# A nanobody against PhoP

The target is alkaline phosphatase synthesis transcriptional regulatory protein PhoP, from Bacillota.

Target sequence: MIESVLAALKTGRNIYCDEKNINPLKMHYGDIVILLATRELFRKQKKIDLSFTEFEILHLLMRSPGRVFSKEQIYDIIWNEPYSGDYNVVMRHICNIREKIEDDPRHPVYIQTVRGVGYRFNGNLGSE

Starting nanobody, numbered sequentially along the chain: QVQLQESGGGLVQAGGSLRLSCAVSGITVSRYWMYWYRQAPGKQRELVAIIVNDGYIAYADSAKGRFTISRDNTKNTVYLQMDNLKPEDTAVYYCNAARLGGEYWGQGTQVTVSS

Predicted starting complex, target first:
């Protein structure tokens, strides 16, 4: 990666902007894969049906592994409208996602609760 | 009633630029995942760019570095700025708005890039 950036700078092309636009269309962590073009989720190569809101939340968390989002932050980002007083809808969606992607939702590997703070996608996923 | 109306296509020389617009009524673009797709004759429709509801943007490899998707929420309009156009960019370009339970498509706008 550094070598390609250096080569682009030497040719005078504005390649730095291109590297800042490397947001993936496919994300793969552990046994789960999401595809943004089709809004599909796969676990162990089997398609898993998510609601659009469940997919949006999962994508939000997956694109910043290890970053903790409060339920208020998740609500404000995903619903993108004035808060209507029920942040518990976020908790319900997290529970639904866990039921679909975790081997044991009570001991989640992918979507972790940070007690008193919020939720994060596990930043240490690999060969677990 | 939901309507997506693309405009800004046309004939342009290779190396040139075009700006496509997708004017939307009946839904709010900031609540949808907004896509640009394109389809050349005899080829499958392919993704060009996405802007999701919170502003996250991603591009297909063919578009990276040359195309820029953007959104103006006050005009309820999504744009595709296309620079350094090549003959292989010739296609009908479609705007798409997606949310679980529904997809909406525009009728498309023709982009033709001559050498």
């Amino acid at each position: 990666m550094i070598e390609s950036v250096l080569a682009a700078l030497k040719t005078g092309r504005n390649i730095y902007c291109d590297e800042k636009n490397i947001n993936p269309l496919k994300m793969h962590y552990g046994d789960i894969v999401i595809l943004l073009a089709t809004r599909e989720l796969f676990r162990k190569q089997k398609k898993i049906d998510l609601s659009f809101t469940e997919f949006e939340i999962l994508h939000l968390l997956m694109r910043s592994p290890g970053r903790v989002f409060s339920k208020e932050q998740i609500y404000d980002i995903i619903w993108n409208e004035p808060y209507s007083g029920d942040y518990n809808v976020v908790m319900r969606h997290i529970c639904n996602i866990r039921e679909k992607i975790e081997d044991d939702p009570r001991h989640p590997v992918y979507i972790q609760t940070v007690r008193g703070v919020g939720y994060r996608f596990n930043g240490n996923l690999g060969s677990e | 009633q939901v309507q997506l109306q693309e405009s800004g296509g046309g004939l342009v020389q290779a190396g040139g630029s075009l700006r496509l617009s997708c004017a939307v009524s009946g839904i709010t673009v900031s609540r949808y995942w907004m896509y640009w797709y394109r389809q050349a004759p005899g080829k499958q429709r392919e993704l060009v760019a996405i802007i999701v509801n919170d502003g996250y943007i991603a591009y297909a490899d063919s578009a990276k570095g040359r195309f820029t998707i953007s959104r103006d929420n006050t005009k309820n309009t999504v744009y595709l700025q296309m620079d350094n156009l090549k003959p292989e960019d010739t296609a009908v370009y479609y705007c798409n708005a997606a949310r679980l339970g529904g997809e909406y498509w525009g009728q498309g706008t023709q982009v033709t890039v001559s050498s």

All structures and binding outcomes here are computed predictions; none comes from an experiment.

## CDR2 and CDR3

The first design, Tyr56Glu + Leu100Ile, scores far below the starting nanobody, our initial reference. In the reference, Tyr56 of CDR2 rests against target Asn23, His59 and Arg63 and hydrogen-bonds to the Pro24 backbone, while Leu100 of CDR3 meets target Phe52. The variant cannot be placed reliably, so neither substitution can be singled out.

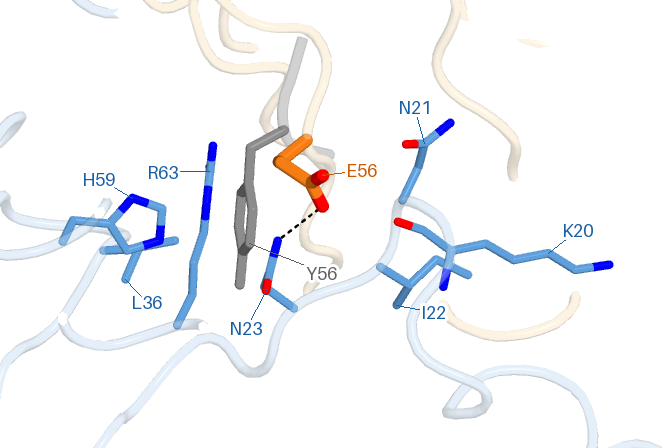
Tyr56Glu near target Asn23, His59 and Arg63, with the old side chain gray, the new one orange and target residues blue. Each close-up shows one of several predicted models, with close polar atoms joined by dashes; the discussion ignores those that don't recur across predictions.

With Tyr56Asp alone, predicted affinity decreases sharply. Again the binding position is uncertain. In this background, a short carboxylate apparently cannot make up for the ring's packing and hydrogen bond.

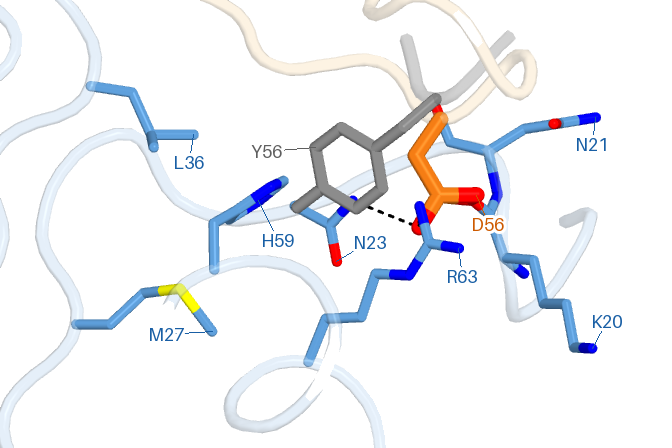
Tyr56Asp near target Asn21, Asn23, His59 and Arg63.

Ser30Arg + Tyr56Asp underperforms the reference in silico. Ser30, in CDR1, makes a backbone hydrogen bond to target Asn80. Arginine could in principle keep it, but the modelled complex is too uncertain to tell.

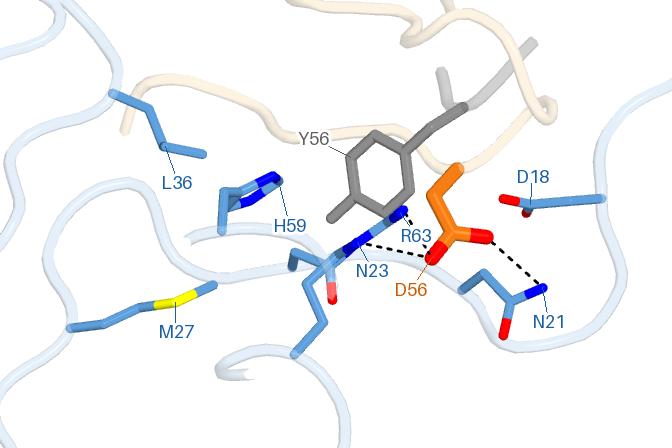
Tyr56Asp with target Asn21, Asn23 and Arg63.

Leu100Pro leaves predicted affinity about unchanged, and the reference stays. Proline lies against target Phe52 as leucine does, suggesting that either nonpolar side chain can supply this contact.

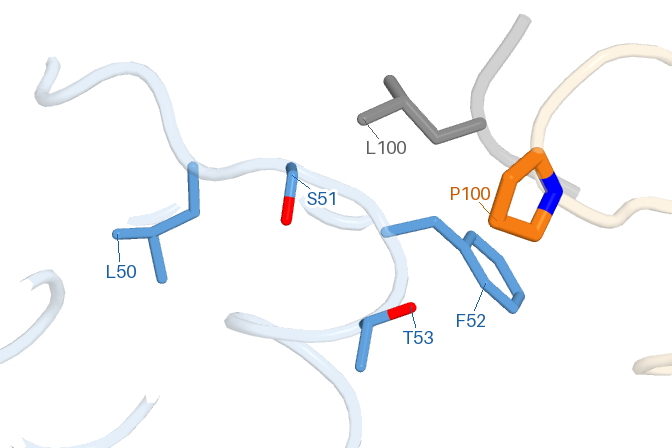
Leu100Pro beside target Phe52 and Thr53.

Tyr56Asp + Leu100Arg comes out ahead in the prediction and becomes the reference. Asp56 now forms a salt bridge with target Arg63 and hydrogen-bonds to Asn23 and the Asn21 backbone. Neighboring binder Ile57 pairs backbone to backbone with both asparagines, as strands do in a sheet. Binder Tyr59 gains contact with target Ile22, while binder Ala58 leaves target Asn23.

Arg100 trades target Phe52 for packing on Trp79 and a salt bridge with Glu81. Since Asp56 alone fares poorly, Arg100 may support an arrangement in which the aspartate finds its partners. Leu100Arg is not tested alone.

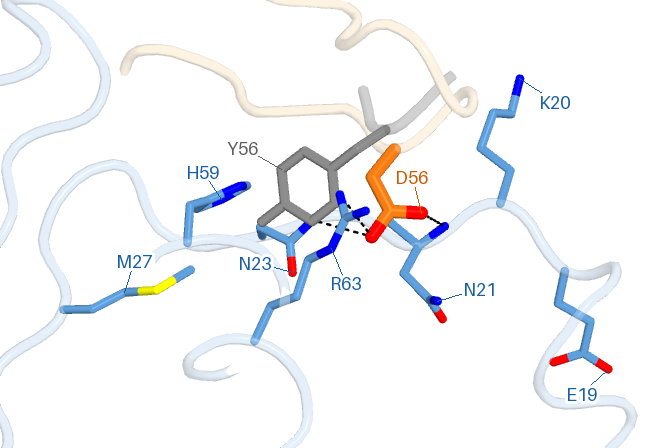
Tyr56Asp among target Lys20, Asn21, Asn23 and Arg63.

Val52Ile, in CDR2, outperforms the reference in silico and is carried forward. Both side chains only graze target His59 and Arg63, so the contacts do not explain the gain. The extra methylene might fill space within the loop.

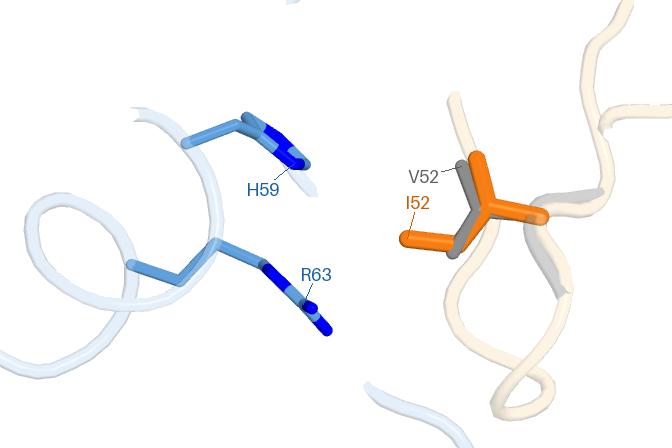
Val52Ile near target His59 and Arg63.

## CDR1 and the surrounding loops

Trp33Tyr is expected to be a much weaker binder. In CDR1, Trp33 spans target Arg39, Phe52, Phe55, Glu56 and His59. Tyrosine retains target Phe55 and Glu56, touches Leu36 and hydrogen-bonds to His59, but loses Arg39 and Phe52. Binder Arg100 also loses its bridge to target Glu81. This broad patch seems to need the larger indole more than an added hydrogen bond.

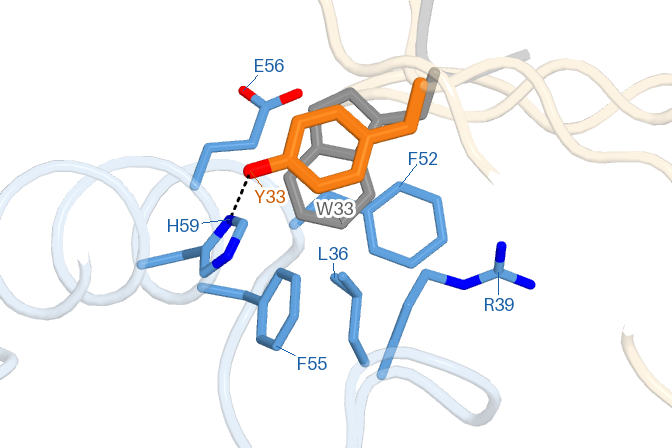
Trp33Tyr among target Leu36, Arg39, Phe52, Phe55, Glu56 and His59.

Ser30His + Ala58Pro falls far behind in the prediction. In the reference, Ser30 bonds through its backbone to target Asn80, and Ala58 sits against target Leu25. The variant yields no dependable complex. Proline might distort the backbone pairing at binder Ile57, but the histidine could also contribute.

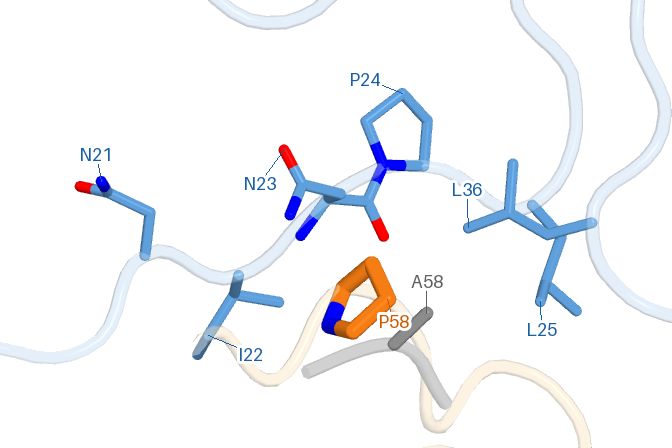
Ala58Pro, laid onto the reference's pose, near target Ile22, Asn23 and Leu25.

For Arg31Trp + Ala98Leu, predicted affinity decreases greatly. Tryptophan keeps arginine's contact with target Asn80, and Leu98 in CDR3 adds target Arg39 to alanine's contact with Phe52. Crowding or the lost positive charge could be responsible, though the contacts show no clear cause.

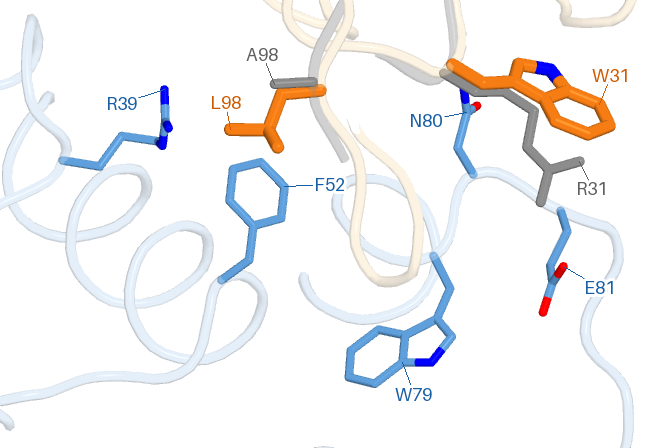
Arg31Trp + Ala98Leu near target Arg39, Phe52, Asn80 and Glu81.

Tyr59Ala scores below the reference. This CDR2 tyrosine brushes target Ile22 and Leu25, whereas alanine reaches only Leu25. The ring may provide useful nonpolar cover or support its own strand.

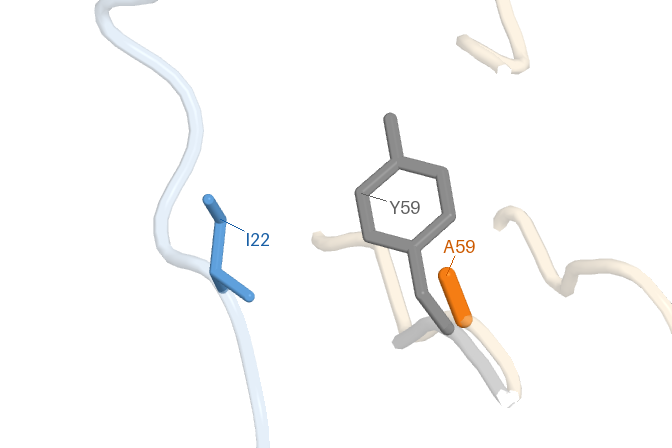
Tyr59Ala beside target Ile22.

With Tyr32Leu, predicted affinity increases, giving a new reference. Neither side chain at this CDR1 position touches the target consistently, and binder Arg99 actually loses a hydrogen bond to the target's Trp79 backbone. Any benefit is probably indirect, perhaps through the shape of the loop carrying Trp33.

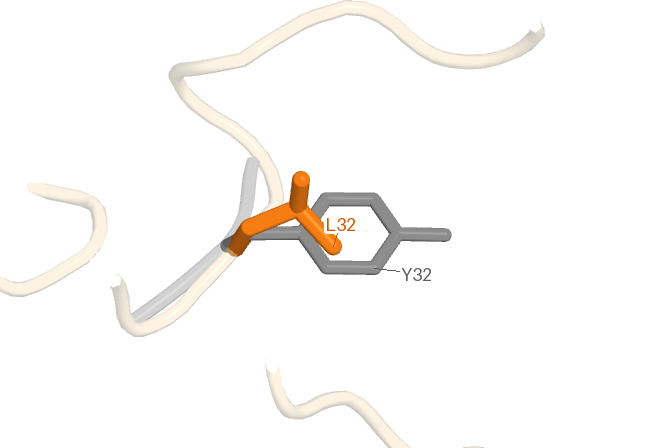
Tyr32Leu, with no target residue close enough to draw.

Arg31Lys + Asp54Thr scores about level with the reference and is not kept. Lys31 only skims target Asn80 and Glu81, giving up arginine's salt bridge with Glu81. In CDR2, Thr54 replaces the salt bridge to target Arg63 with a hydrogen bond and loses contact with Lys20 and Ile77. Binder Trp33 also leaves target His59. These interactions look dispensable, although the two substitutions could offset each other.

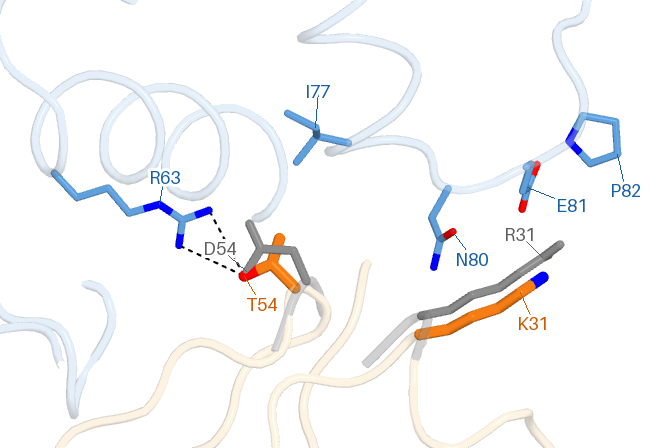
Arg31Lys + Asp54Thr near target Arg63, Ile77, Asn80 and Glu81.

## CDR3 and the surface around target Arg39 and Phe52

Gly55Leu + Ala98Thr underperforms by a wide margin in silico. Leu55 in CDR2 grazes target Asn21 as well as Lys20, which glycine already skims. Thr98 keeps target Phe52 and adds Arg39. Binder Trp33 gains a hydrogen bond to target Glu56, while binder Asn53 loses one to the target's Ile77 backbone. The CDR2 turn may need glycine's flexibility, or position 98 may need to stay small; the pair cannot separate these explanations.

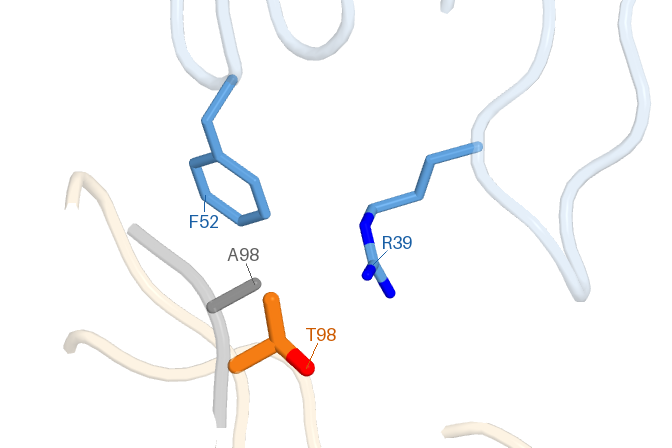
Ala98Thr beside target Arg39 and Phe52.

Arg100Met is expected to be a far weaker binder. In this reference, arginine only lightly touches target Phe52, Thr53 and Trp79, and methionine loses Trp79. That small difference hardly explains the drop. Arginine's charge may matter near this acidic surface even without a persistent salt bridge, consistent with Asp56 faring poorly alongside uncharged Leu100.

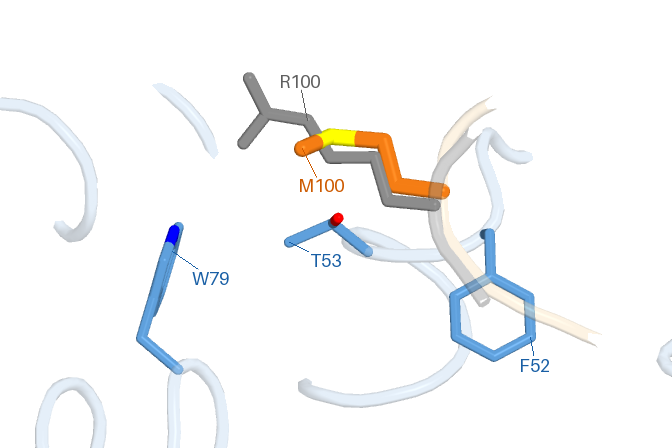
Arg100Met near target Phe52, Thr53 and Trp79.

Tyr35Arg + Arg99Gly scores far below the reference. Tyr35 in CDR1 lies against target Ala37 and hydrogen-bonds to Arg39. Arg35 bonds to the target's Ala37 backbone but brings positive charge close to Arg39. Position 99 grazes target Phe52 either way, and binder Arg100 gains a salt bridge with target Glu56 and a hydrogen bond to the Ile78 backbone. Charge repulsion plausibly outweighs these gains, though glycine may also loosen CDR3.

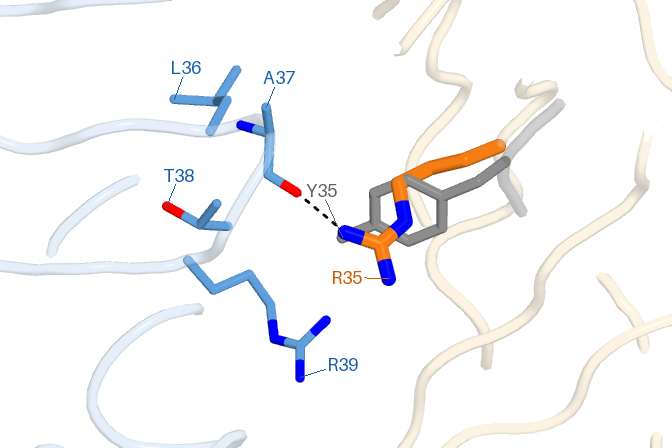
Tyr35Arg beside target Ala37 and Arg39.

## The whole interface

The best design carries Tyr32Leu + Val52Ile + Tyr56Asp + Leu100Arg. It is expected to be a much stronger binder than the starting nanobody, and its interface is predicted with confidence.

Final sequence: QVQLQESGGGLVQAGGSLRLSCAVSGITVSRLWMYWYRQAPGKQRELVAIIINDGDIAYADSAKGRFTISRDNTKNTVYLQMDNLKPEDTAVYYCNAARRGGEYWGQGTQVTVSS

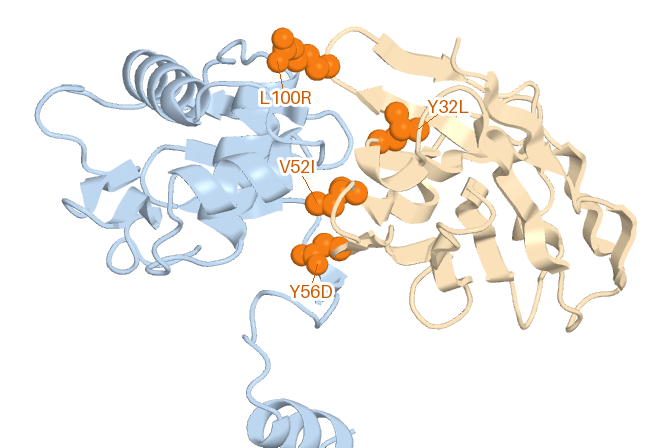
The final complex, with the target pale blue, the binder pale orange and side chains that differ from the start as orange spheres.

The predictions favor a broad aromatic side chain, Trp33, over the target's Leu36, Arg39, Phe52 and Phe55, with Tyr35 nearby offering Arg39 an uncharged hydrogen-bond partner. In CDR2, they favor Asp56 facing target Arg63 and Asn23, provided Arg100 accompanies it. Binder Ile57 supplies backbone pairing with target Asn21 and Asn23, and Tyr59 adds a ring beside target Ile22. Leucine at binder position 32 and isoleucine at 52 are preferred despite little direct contact, while positions 31 and 54 tolerate lysine and threonine together.

The predictions argue against shrinking binder Trp33 or Tyr59, or pairing Asp56 with an uncharged residue at 100. On the weaker evidence of paired substitutions, they also disfavor positive charge at binder position 35, proline at 58, and added bulk at 55 or 98.